The target was a DUF4304 domain-containing protein from Pseudomonadota, possibly a single domain of it. Its binding site combined loops, helices and strands, with exposed hydrophobic side chains among polar and charged ones.

Target sequence: MPRSKYAEAVDEIQSALRPVLKAEGFKVRARTFNRVTEDGLTQVVSIQMGASDPPGTTYIPGLRENLHGLFTVNLGVYVPEVARHHGGGEAKSWVQEYHCCIRARLDEASGEKQDIWWHARAEDAVIADVRRRLDQVGLPFLNRYSSREKILAEWQDRSENMGAGGPPRIVMAIILAEHGRKDEARALLALQVLETRNPGHPDYVRRLANRLSVGSLDG

Starting minibinder: MRLSADEINEVFNLVDERGAEPKFSIEKMKRFIKRVEEMAHDFPGQKTLSQIVDEILKEWGLI

The binder's first helix lay against target I60, L63, R64 and R105, while the end of its second helix and the following loop met target H86 and N198–Y204. All structures and binding outcomes here came from computation, and none was measured. Each mutant was built on the baseline, the best design up to that point, and compared with it.

## Mutant 1

R2→V with Q46→N was predicted to be harmless, and the baseline stayed. Binder position 2 only grazed the target with either residue, and the shorter amide at 46 still rested against target Y204.

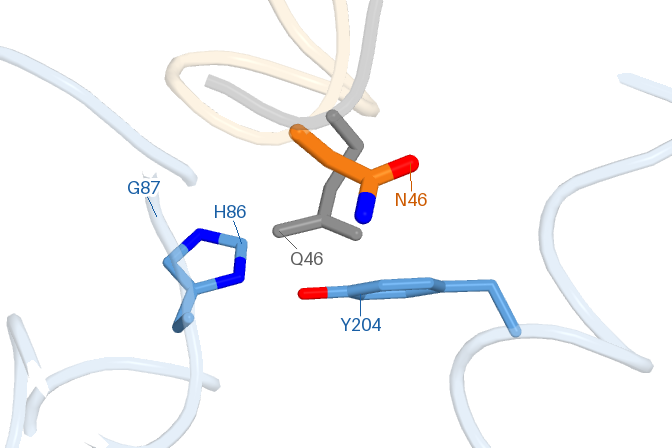
Q46→N near target H86, G87 and Y204, with the old side chain gray, the new one orange and target residues blue. Only one of the repeated predictions is pictured each time, with dashes for its possible hydrogen bonds; some don't hold up in repeat predictions, and the text doesn't count them.

## Mutant 2

S4→Y with F43→Y was predicted to stabilize the complex and became the baseline. Where serine had hardly reached, binder Y4 lay against target R105 and D115 and hydrogen-bonded to the R105 backbone. Binder Y43 kept a ring against target H201 and added hydrogen bonds to its side chain and backbone. Pairing aromatic surface with a hydroxyl probably suited these polar surroundings, though neither mutation was tested alone.

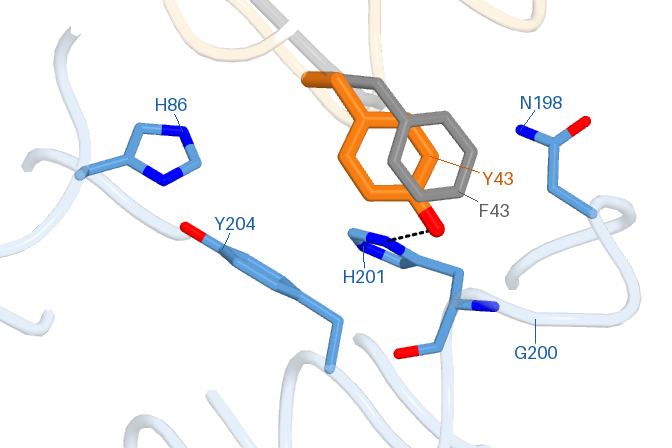
F43→Y beside target N198, G200, H201 and Y204.

## Mutant 3

L3→D with N13→Y was predicted to be very harmful and was discarded. No reliable bound structure emerged. Binder L3 had made no lasting contact, whereas N13 had hydrogen-bonded to target D53 and R64, so a bulky ring at 13 was the likelier cause.

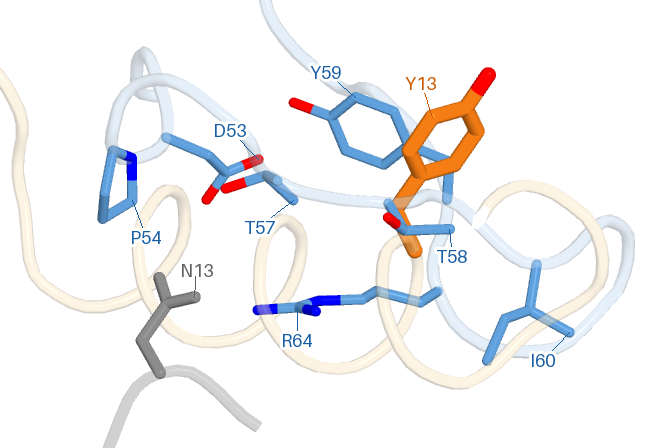
N13→Y overlaid on the baseline pose, near target D53, P54 and R64.

## Mutant 4

Predicted affinity was lower with Y4→D and E38→D, and both were dropped. Binder D4 formed a salt bridge with target R105 but lost the backbone hydrogen bond and sat near the acidic target E108 and D115, suggesting repulsion. Binder D38 preserved the salt bridge to target R197.

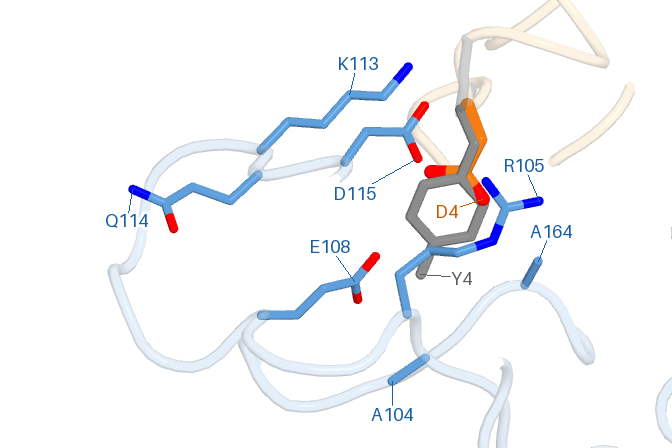
Y4→D among target R105, E108 and D115.

## Mutant 5

I8→T with K30→L was predicted to destabilize the complex severely and was rejected. The binder could not be placed with confidence. Both original side chains had touched target L63, and the smaller, polar threonine may have weakened that hydrophobic patch.

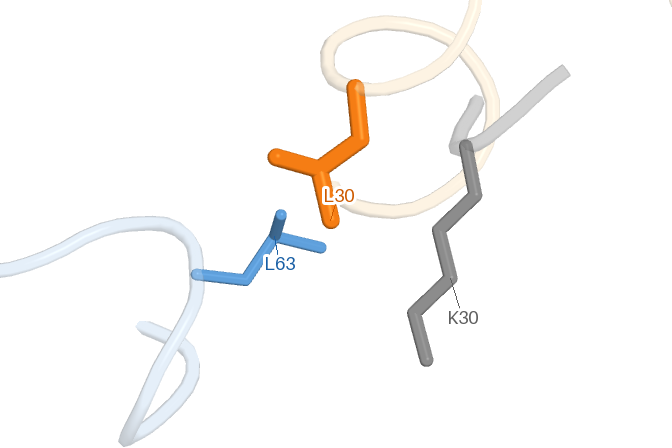
K30→L superimposed on the baseline pose beside target L63.

## Mutant 6

D42→S with P44→F lowered predicted affinity and was not kept. Binder S42 retained a hydrogen bond to target N198 but lost those to Q192 and T196. Binder F44 spread across target C100, C101 and R103, apparently without making up for the thinner polar network.

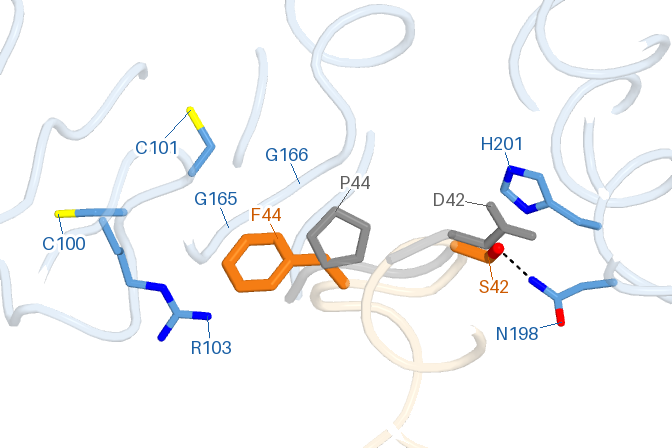
P44→F and D42→S with target C100, C101, R103, N198 and H201.

## Mutant 7

With F12→L and Q46→H, predicted affinity was about the same, so the baseline stood. Binder L12 kept contact with target R64 but left I60 and L63, which binder M29 now touched, perhaps compensating. Binder H46 traded a hydrogen bond to target Y204 for one to the H86 backbone.

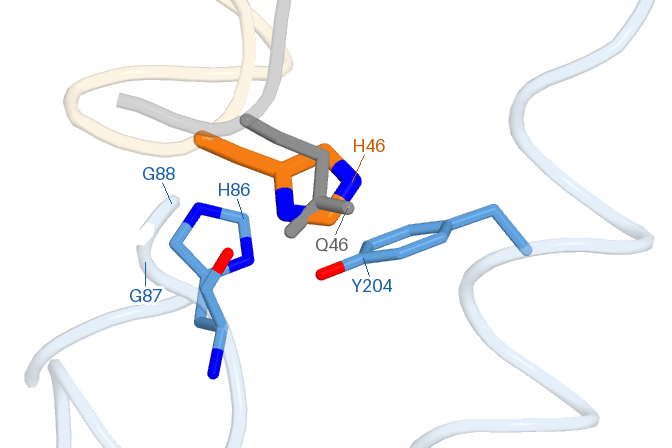
Q46→H near target H86 and Y204.

## Mutant 8

P44→M with G45→F was predicted to be neutral and was not adopted. Binder F45 gave up glycine's backbone hydrogen bond to target G88 and covered target G87, C100, C101 and R103. Binder M44 touched target C101 in place of H86 and P168, so gains and losses may have cancelled.

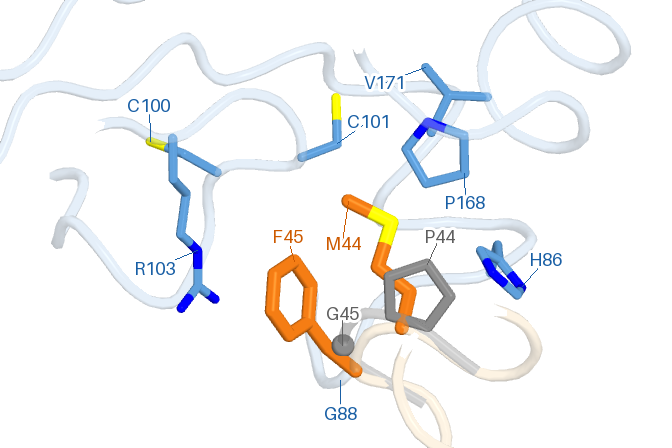
G45→F and P44→M with target H86, C100, C101, R103 and P168.

## Mutant 9

M39→Q with Q46→Y was predicted to be harmful, leaving the baseline in place. Binder Y46 added a hydrogen bond to target H201, but binder Q39 largely withdrew from target N198. Binder R35 and E38 also lost their bonds to target N198 and R197, which plausibly outweighed the gain.

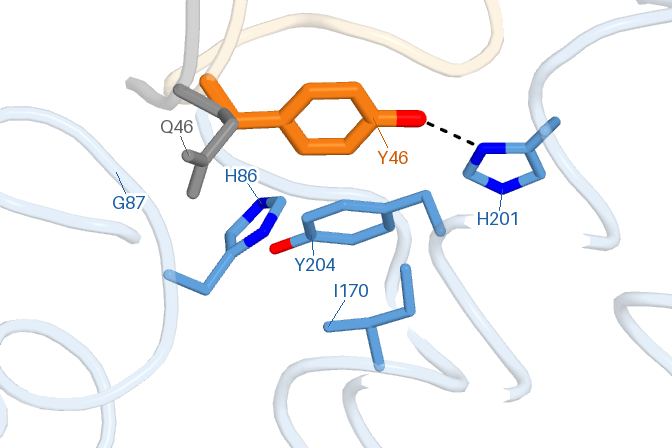
Q46→Y among target H86, H201 and Y204.

## Mutant 10

Predicted affinity changed little with F12→L and G45→S, and neither was retained. Binder M29 again met target I60 and L63 as L12 left them. Binder S45 lost the backbone hydrogen bond to target G88, which therefore seemed dispensable.

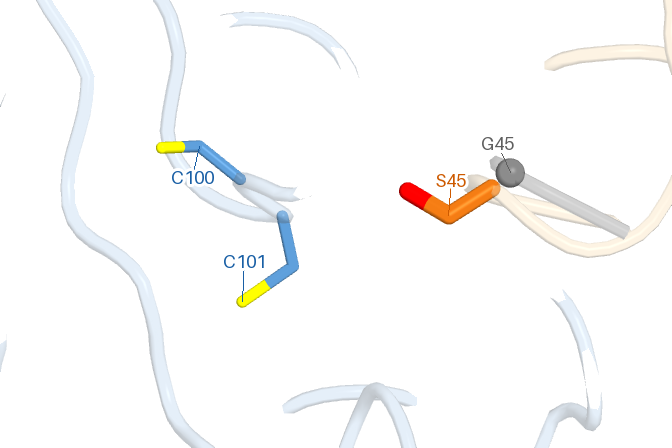
G45→S near target C100 and C101.

## Mutant 11

D42→G with Q46→I was predicted to destabilize the complex and was set aside. Lacking a side chain, binder G42 lost the hydrogen bonds to target Q192, T196 and N198, and nearby polar contacts from binder R35, E38 and Y43 also disappeared. Binder I46 still touched target Y204 but had no polar group to bond with it.

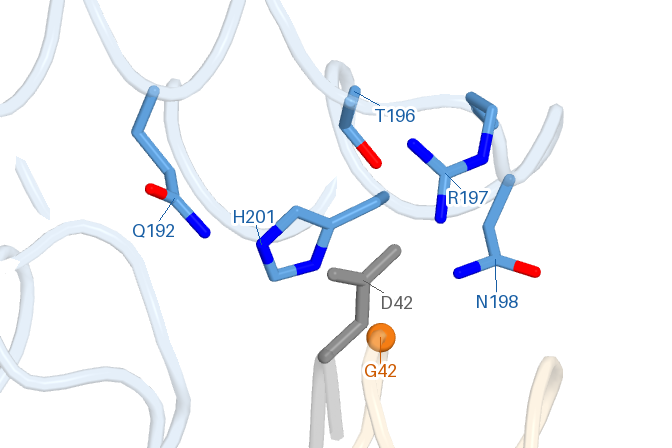
D42→G facing target Q192, T196, N198 and H201.

## Mutant 12

K30→L with M39→F was predicted to be harmless, and the baseline was unchanged. Binder L30 and F39 maintained the contacts with target L63 and N198, respectively. This tolerance of L30 pointed to I8→T as the likelier problem in mutant 5.

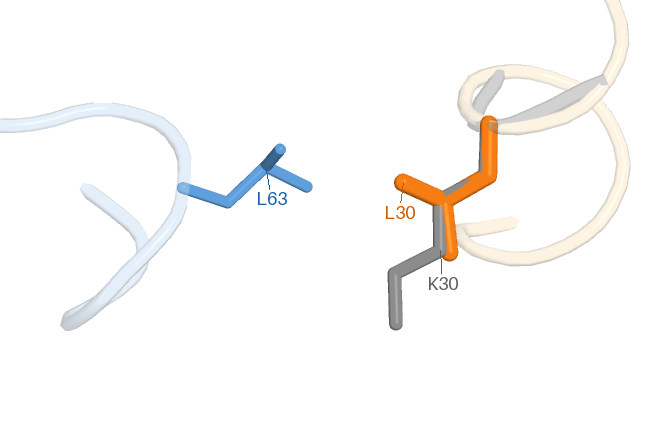
K30→L against target L63.

## Mutant 13

Predicted affinity was higher with E21→L and G45→F, which were carried into a new baseline. Binder L21 only brushed target R64, while binder F45 covered target H86, G87, H99, C100 and C101. Binder Q46 gained a hydrogen bond to target H86, although binder D16 lost its salt bridge to target R64. The ring's broad contact probably helped, but F45 had brought no net gain in mutant 8, so retaining P44 or adding L21 may also have mattered.

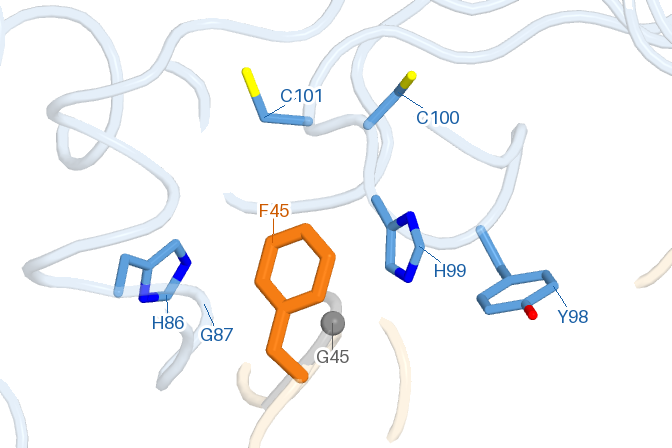
G45→F among target H86, G87, H99, C100 and C101.

## Mutant 14

L21→I with D42→E was predicted to be harmful and was not carried forward. Binder I21 made no lasting contact, and the longer E42 still hydrogen-bonded to target T196 and N198. These contacts did not explain the decline, though a small shift may have contributed, since binder F45 lost target H99 and Q46 lost its bond to target H86.

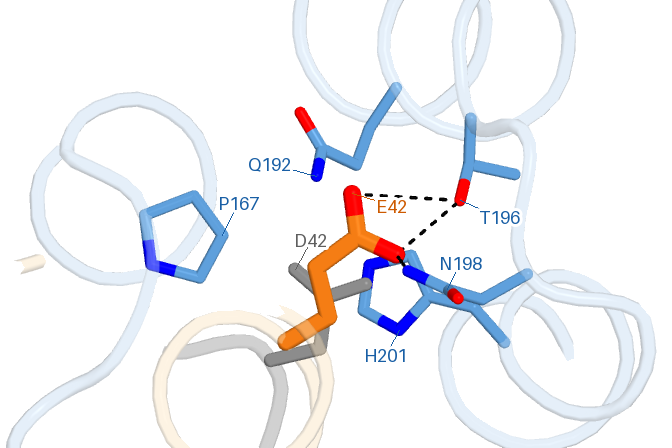
D42→E near target T196, N198 and H201.

## Mutant 15

M1→W with F45→D gave lower predicted affinity, and the baseline was retained. Binder position 1 remained peripheral. Binder D45 formed a salt bridge with target R103 but abandoned H86, H99, C100 and C101, suggesting that a charge pair was a poor substitute for the ring's coverage.

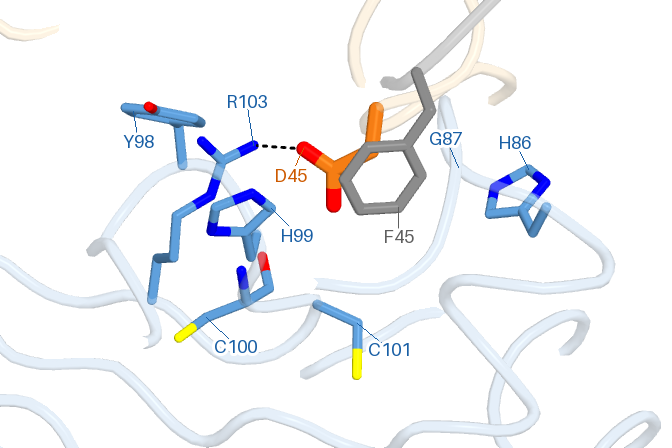
F45→D near target H86, H99, C100, C101 and R103.

## What the predictions favored

Mutant 13 was the best design, carrying S4→Y, E21→L, F43→Y and G45→F. Its modelled interface was confident, and its predicted affinity was far higher than that of the starting design.

Final sequence: MRLYADEINEVFNLVDERGALPKFSIEKMKRFIKRVEEMAHDYPFQKTLSQIVDEILKEWGLI

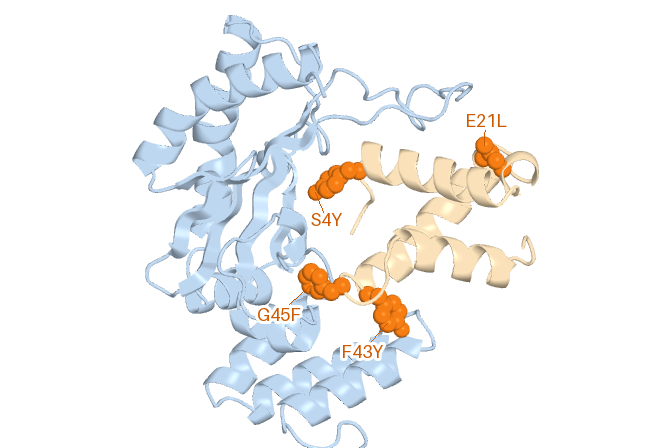
The final complex, with the target pale blue, the binder pale orange and side chains that differ from the start as orange spheres.

Because mutations came in pairs, individual preferences remained inferences. At the binder's N-terminal end, the predictions favored tyrosine at 4 against target R105, hydrophobic I8 against target L63, and the small amide N13 bonding to target D53 and R64. Binder D6 paired with target R105 but was never varied. Leucine was tolerated at binder positions 12 and 30.

At the other end, they favored aspartate at binder position 42 for target T196 and N198, tyrosine at 43 for target H201, and phenylalanine at 45, alongside P44 and with L21 present, for target H86 and H99–C101. Preserving the bonds from binder R35 and E38 to target N198 and R197 also appeared useful. Binder position 46 accepted glutamine, asparagine or histidine.

The changes to avoid were aspartate at binder position 4 or 45 despite the salt bridge it offered, a polar residue at 8, a bulky ring at 13, glutamine at 39, and shortening or lengthening D42.